# Substitutions in a minibinder against a Prevotella RagB/SusD protein

The surface this binder covers is a stretch of helices rich in aromatic side chains, bordered by charged residues and loops. It belongs to a RagB/SusD family nutrient uptake outer membrane protein from Prevotella sp.

Target sequence: MYSAIKDYNIFISSAQNYGNANADSKADADLYAGEALCFRAYSYMELVRHFAKAYNAATASSDLGVPLVIAYNQLEKPHRATVAKVYEQIKADLDQAASLGIADKKGKLRSELVTADVLNMLYARYYLDTKNNEKAAEYAEKVINSEAEYVVSSNADYK

Starting 65-residue binder: GDRQFALLKLGRRLMTRAFLVSMGVEVDEEEEEEEEEEDEEVAELAEEYETASAVMAALAELQRQ

Structure prediction before any mutation:
Amino acid sequence: MYSAIKDYNIFISSAQNYGNANADSKADADLYAGEALCFRAYSYMELVRHFAKAYNAATASSDLGVPLVIAYNQLEKPHRATVAKVYEQIKADLDQAASLGIADKKGKLRSELVTADVLNMLYARYYLDTKNNEKAAEYAEKVINSEAEYVVSSNADYK
Amino acid sequence: GDRQFALLKLGRRLMTRAFLVSMGVEVDEEEEEEEEEEDEEVAELAEEYETASAVMAALAELQRQ
């Protein structure tokens, strides 16, 4: 999983540097970086869920999470960050992906996997993990309402 | 056109494919190509770069220049 995260870190840096230097391609490059940020957020959510204690507001700042490797050229793993710090990074990645255009992105193809619906599902999972049930329900409802609209507008009888 | 942008396009597709494979989802490469506009430079790079990690190595090399 960390080898994939290192690829995401390289890609995020490359895409944003390119978009900042090439205005005509910036919107697309930002979306590509946002996709990789969603993959990184998912990866860290899976790591912390499997290898650390569940989030507890009273102890998350001292409970050991997993090492955070987020820099483009970071080759060595640091010591384990706290559970709180891992979830802070997950939220920061989702917020950055949203700001790069994923929050308004629609996809029709499997190659366009990372869409606004995926981002909202990741937010819902994040809030569920961090014990904010109200926010988790809010984001899950965004996905449900989007899918209900899609089903109404398409012929889904085959499935 | 721009080789670096073509590497970014190929890289995001390969990252998405690798992610789906890691989750146990089979990805139909032909279906994806038919549903997206083909970029000739991306198609040429896809013959040279078969994995996301290979594209990332190429992107990292470009940043050192």

All structures here are computer models, and every effect on binding is predicted from them rather than measured.

Initially, binder helix 1 lies across target F11, Y18, Y32 and F39, while helix 4 meets target D7, I10 and S14. Each step is compared with the parent sequence, meaning the best design so far. Residues belong to the binder unless labeled as the target's.

## Step 1: Q4K, T16M, Q63D

With Q4K, T16M and Q63D, the modelled interface improves. K4 keeps target Y18 and also reaches target S14, while D63 retains its hydrogen bond to that serine but leaves target Y72. M16 meets target F39 and L113 as threonine does, and its flexible, nonpolar chain may suit them better. All three enter the parent sequence, their separate contributions unknown.

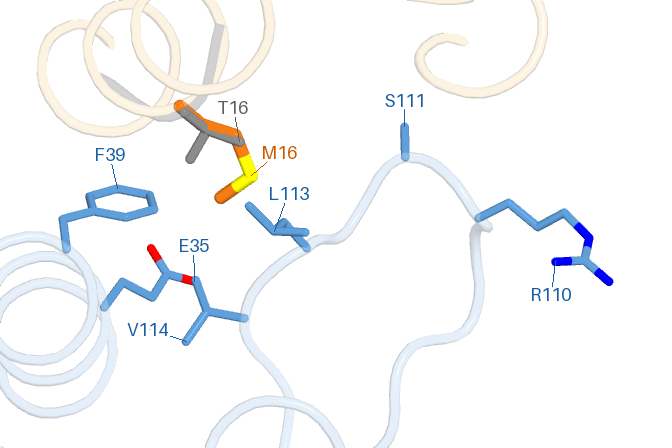
T16M near target F39 and L113, with the old side chain gray, the new one orange and target residues blue. The close-ups each come from a single predicted structure, whose polar contacts are dashed; some don't hold up in repeat predictions, and the text doesn't count them.

## Step 2: D2Q, R12Y, E31S, M56F

The calculation strongly disfavors D2Q, R12Y, E31S and M56F, and cannot place this binder reliably. In the parent, R12 lies against target F11 and Y32 and forms a salt bridge with target E35. Tyrosine cannot supply that charge, which is one possible cause.

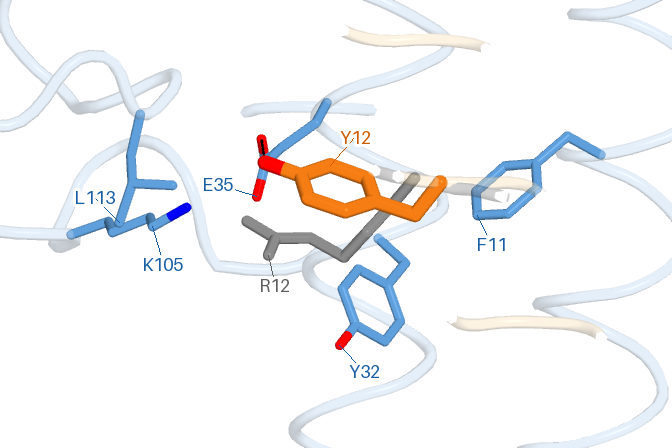
R12Y with target F11, Y32 and E35.

## Step 3: K4E, L8P, K9Q, M56R

K4E, L8P, K9Q and M56R are heavily disfavored, again without a trustworthy docking. Proline probably disrupts helix 1 where L8 nestles among target F11, S14, A15 and Y18. Arginine at 56 would also bring charge beside nonpolar target I10 and F11.

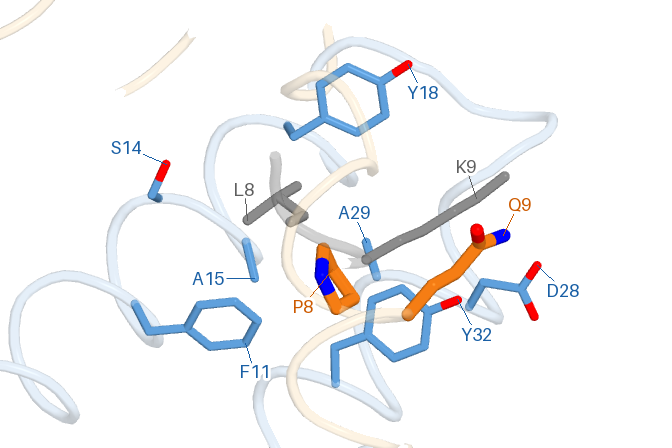
L8P and K9Q overlaid on the parent's pose, near target F11, Y18 and Y32.

## Step 4: K4R, R12P, E31R, E34M

The modelled interface deteriorates sharply with K4R, R12P, E31R and E34M. P12 still touches target F11 and Y32, but gives up the salt bridge and likely strains the helix, since proline lacks a backbone hydrogen-bond donor. R4 loses target S14, and neither R31 nor M34 finds a lasting partner.

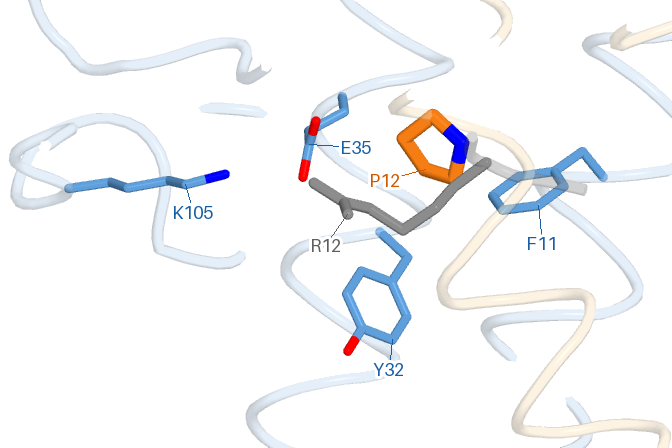
R12P beside target F11, Y32 and E35.

## Step 5: E31A, E32M

E31A and E32M leave the prediction essentially unchanged. A31 rests against target R110, which the glutamate only grazes, and position 32 stays out of the interface. Neither substitution is kept.

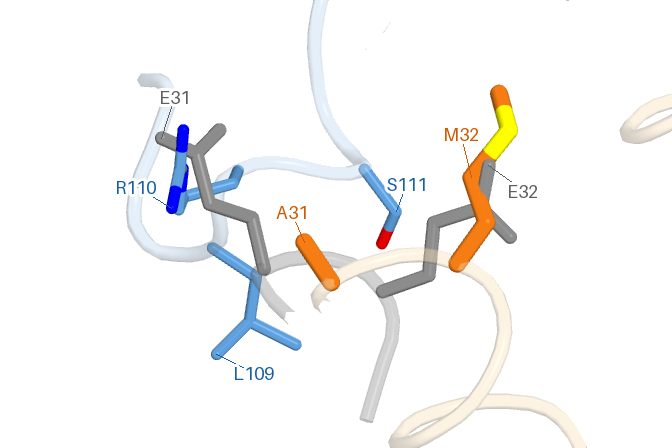
E31A and E32M with target L109, R110 and S111.

## Step 6: M15F, M16T, A52P, D63Q

Together, M15F, M16T, A52P and D63Q are disfavored. F15 adds target D7 and T16 adds target V114, but Q63 drops the hydrogen bond to target S14, which K4 and L59 also leave. Those losses, or a proline within helix 4, may outweigh the new packing.

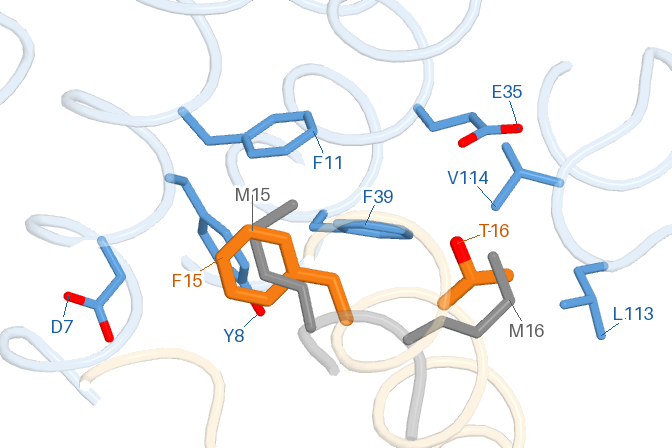
M15F and M16T among target Y8, F11, F39 and L113.

## Step 7: E32Q, E35I

The calculation is indifferent to E32Q and E35I, so the parent stays. Q32 makes no consistent contact, and I35 loses the glutamate's contact with target L109, which apparently matters little.

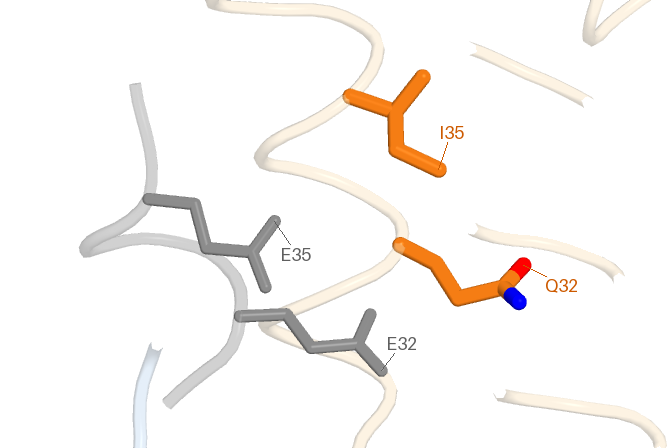
E35I and E32Q, with the old binder overlaid on the new pose and no target residue near enough to draw.

## Step 8: K4N, L20I, M56Y

K4N, L20I and M56Y make the modelled interface deteriorate. I20 gains target R110, but the shorter N4 loses target S14. Y56 keeps methionine's neighbors, while nearby S53 loses its hydrogen bond to target D7, perhaps because the ring crowds helix 4.

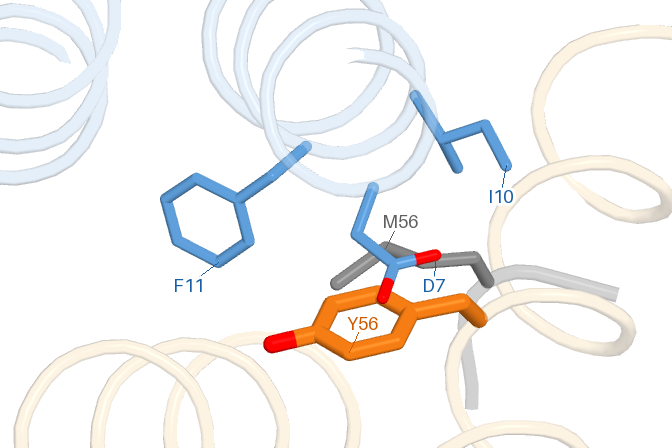
M56Y against target D7, I10 and F11.

## Step 9: R12K, E31T, M56D

R12K, E31T and M56D are strongly disfavored, and the binder shifts on the target. Although still positive, K12 loses both target F11 and the salt bridge to target E35. D56 puts a negative charge near target D7, suggesting repulsion, and T31 has no stable contact.

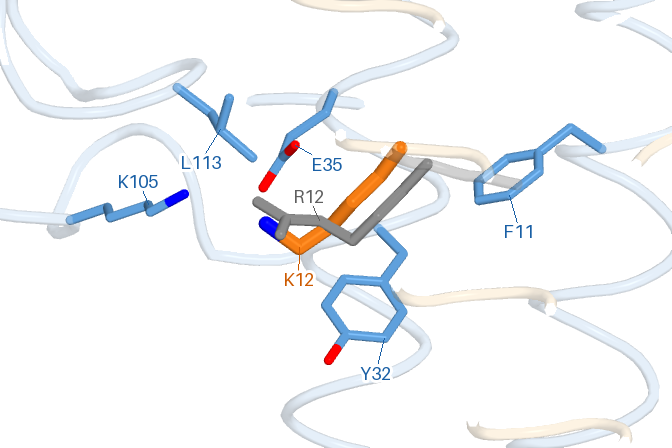
R12K with target F11, Y32 and E35.

## Step 10: G1S, M15I, E32L, E36I

The calculation favors G1S, M15I, E32L and E36I, and all four join the parent sequence. I15 keeps target Y8, F11 and F39 and adds target A36. A compact, branched side chain in this aromatic hollow is a plausible explanation, as the other three lack steady contacts, but it is not tested alone.

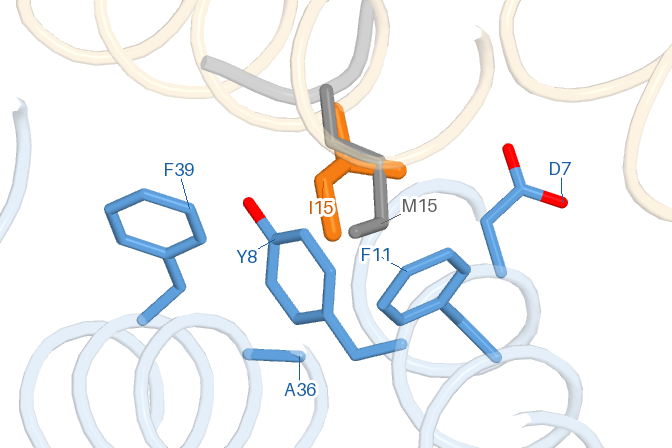
M15I among target Y8, F11, A36 and F39.

## Step 11: F19L, E31D, L59F

A large deterioration of the modelled interface follows F19L, E31D and L59F. L19 still reaches target F39 and Y42, and adds target Y8, but offers them no aromatic ring. The bulkier F59 gains target Y18 while D63 loses its hydrogen bond to target S14. Either change could be costly. D31 preserves the salt bridge that E31 now makes with target R110.

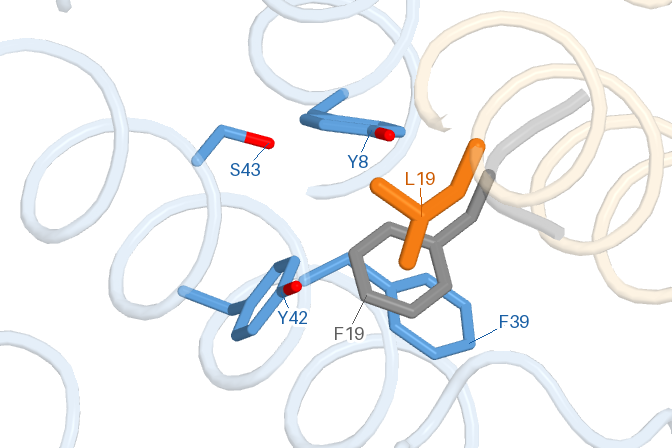
F19L beside target Y8, F39 and Y42.

## Step 12: F5M, M16A, D63R

F5M, M16A and D63R come out about level with the parent and are not retained. M5 loses target S25 and D28, and A16 loses target L113. R63 trades target S14 for a hydrogen bond to target S13 and contact with target Y72, possibly offsetting the losses.

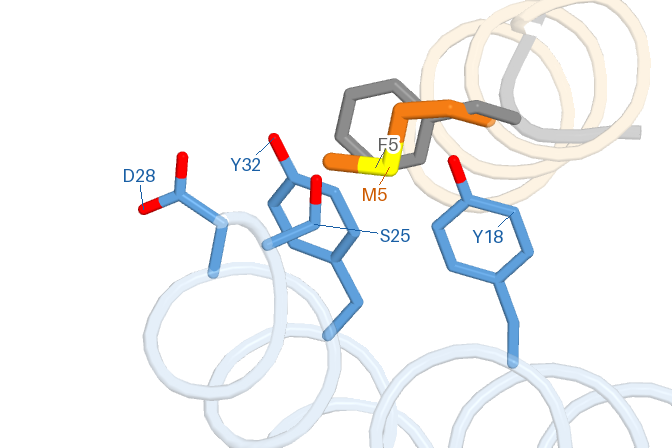
F5M with target Y18, S25, D28 and Y32.

## Step 13: R13Y, I15N

R13Y and I15N make little difference to the calculation, and the parent stands. Y13 loses arginine's hydrogen bond to the backbone of target S111, and polar N15 loses target F11 and A36. The contacts do not explain this tolerance.

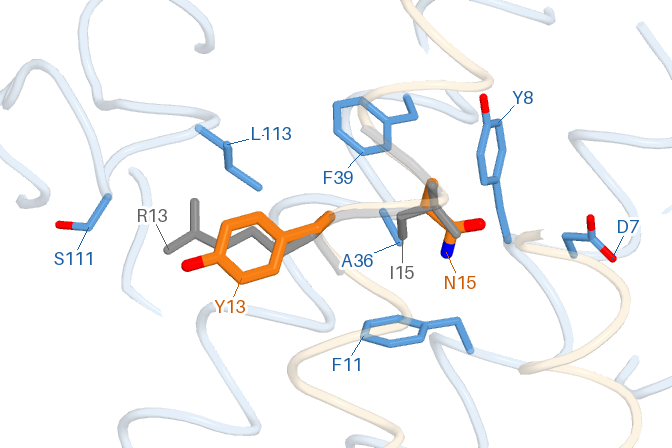
I15N and R13Y with target Y8, F11, F39 and S111.

## Step 14: M16I, D63Q, Q65R

With M16I, D63Q and Q65R, the modelled interface deteriorates greatly. I16 keeps the same partners, R65 has none, and Q63 actually adds hydrogen bonds to target S13 and the backbone of target I10. However, S53 loses target D7 and M56 loses target F11, so helix 4 may sit less well overall.

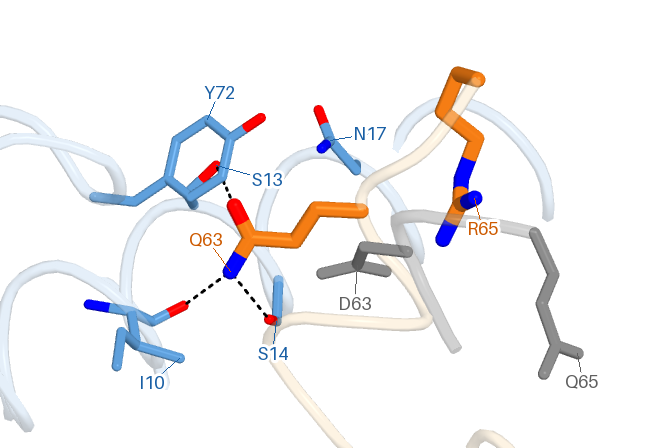
D63Q and Q65R with target I10, S13, S14 and Y72.

## Step 15: R13H, E34Q

The computed effect of R13H and E34Q is neutral, and neither is carried forward. Position 34 remains unengaged. The backbone hydrogen bond to target S111 disappears again, suggesting that it is dispensable.

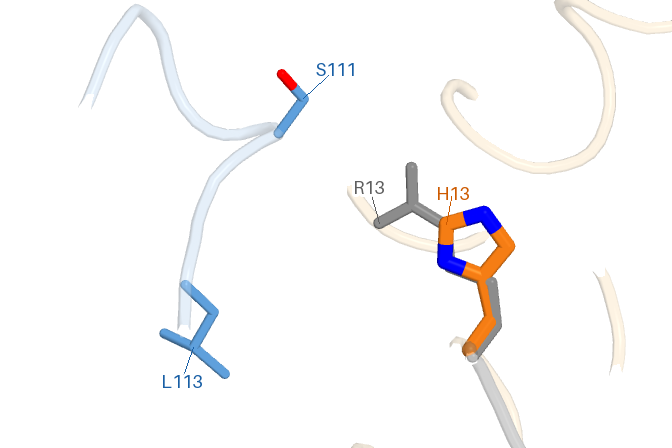
R13H near target S111 and L113.

## Step 16: G11V, E31W

G11V and E31W are disfavored by a wide margin. Valine presses on target F11 where glycine leaves room, and may wedge helix 1 away. W31 touches target R110 and L113 but sacrifices the salt bridge. K4, F5 and S53 also lose contacts, consistent with a disturbed fit.

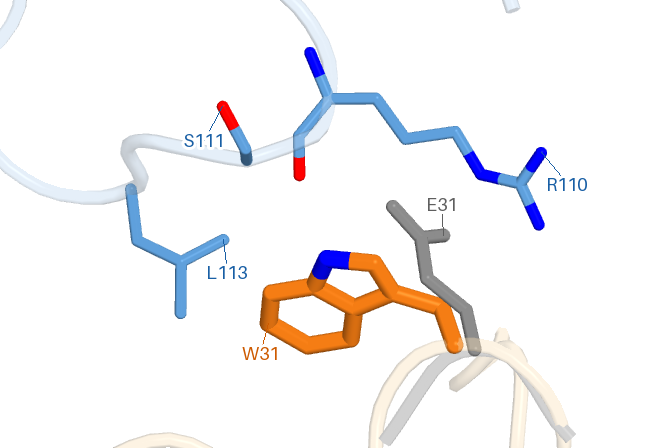
E31W with target R110, S111 and L113.

## Step 17: V21L, M56I

The modelled interface improves with V21L and M56I, and both pass into the parent sequence. L21 stays off the target, while I56 meets target D7, I10 and F11 just as methionine does. The contacts show no obvious gain; the less flexible isoleucine may fit better, or leucine may stabilize helix 1.

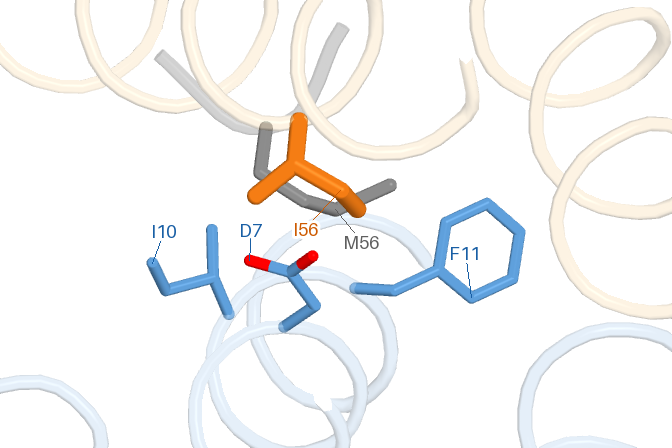
M56I against target D7, I10 and F11.

## Step 18: D2V, K4H, F19Y

The calculation disfavors D2V, K4H and F19Y. V2 loses aspartate's hydrogen bond and packing with target Y18, although H4 still hydrogen-bonds to target S14. Y19 keeps target F39 and Y42, but its hydroxyl may be awkward there. Elsewhere, R12 leaves target F11 and L20 leaves target L113.

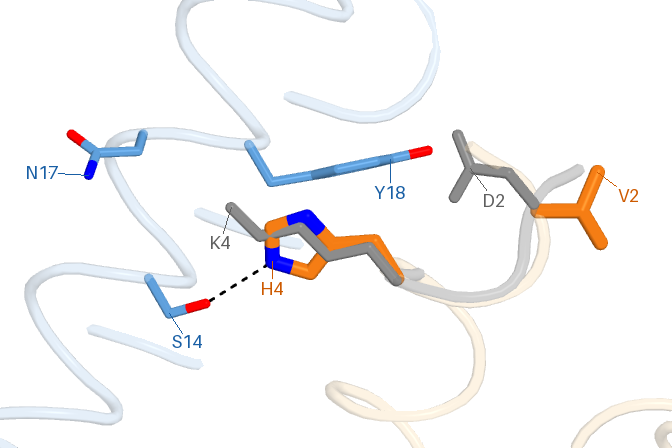
K4H and D2V near target S14, N17 and Y18.

## Step 19: D28Y, I56M

Under D28Y and I56M, the modelled interface deteriorates. Tyrosine removes the salt bridge between binder loop residue D28 and target R110, while M56 has the same partners as isoleucine. The lost charge pair, the return to methionine or both could be responsible.

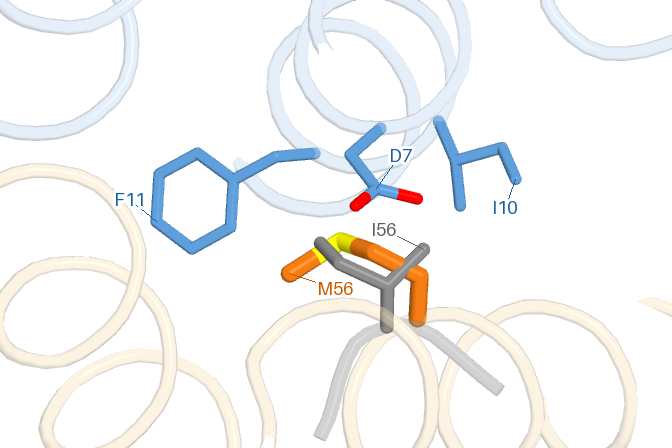
I56M beside target D7, I10 and F11.

## What the target asks of a binder

The best design comes from step 17 and is strongly favored over the start by the calculation. It carries G1S, Q4K, M15I, T16M, V21L, E32L, E36I, M56I and Q63D.

Final sequence: SDRKFALLKLGRRLIMRAFLLSMGVEVDEEELEEEIEEDEEVAELAEEYETASAVIAALAELDRQ

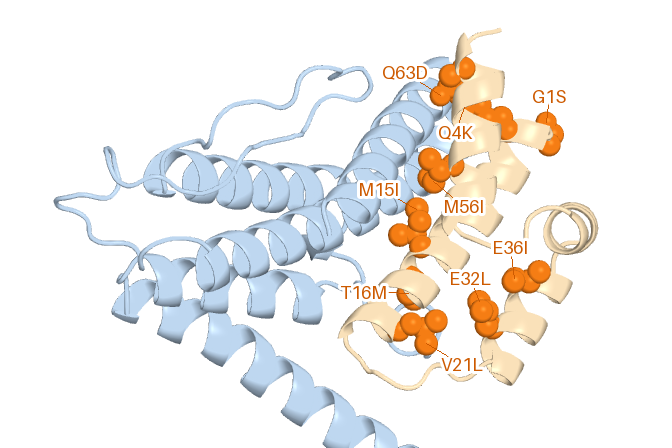
The final complex, with the target pale blue, the binder pale orange and side chains that differ from the start as orange spheres.

Because the substitutions come in groups, preferences at single positions are inferences. The predictions favor a largely hydrophobic face on helix 1, with F5 and L8 around target Y18, and I15, M16, F19 and L20 over target F39, Y42 and L113. Positions 5, 15 and 16 show some tolerance, whereas both variants replacing F19 are disfavored. On helix 4, a medium-sized aliphatic residue at 56 suits target I10 and F11; every variant with an aromatic or charged residue there fares worse.

Around this core, the predictions favor arginine at 12, which pairs with target E35 and E112 in the final model, and an acidic residue near target R110. Hydrogen bonds run from D2 to target Y18, from S53 to target D7, and from K4 and D63 to target S14. Positions 13 and 32 appear permissive. The calculations argue against proline in the contacting helices, added bulk at 11 or 59, and gaining new contacts at the expense of the existing fit.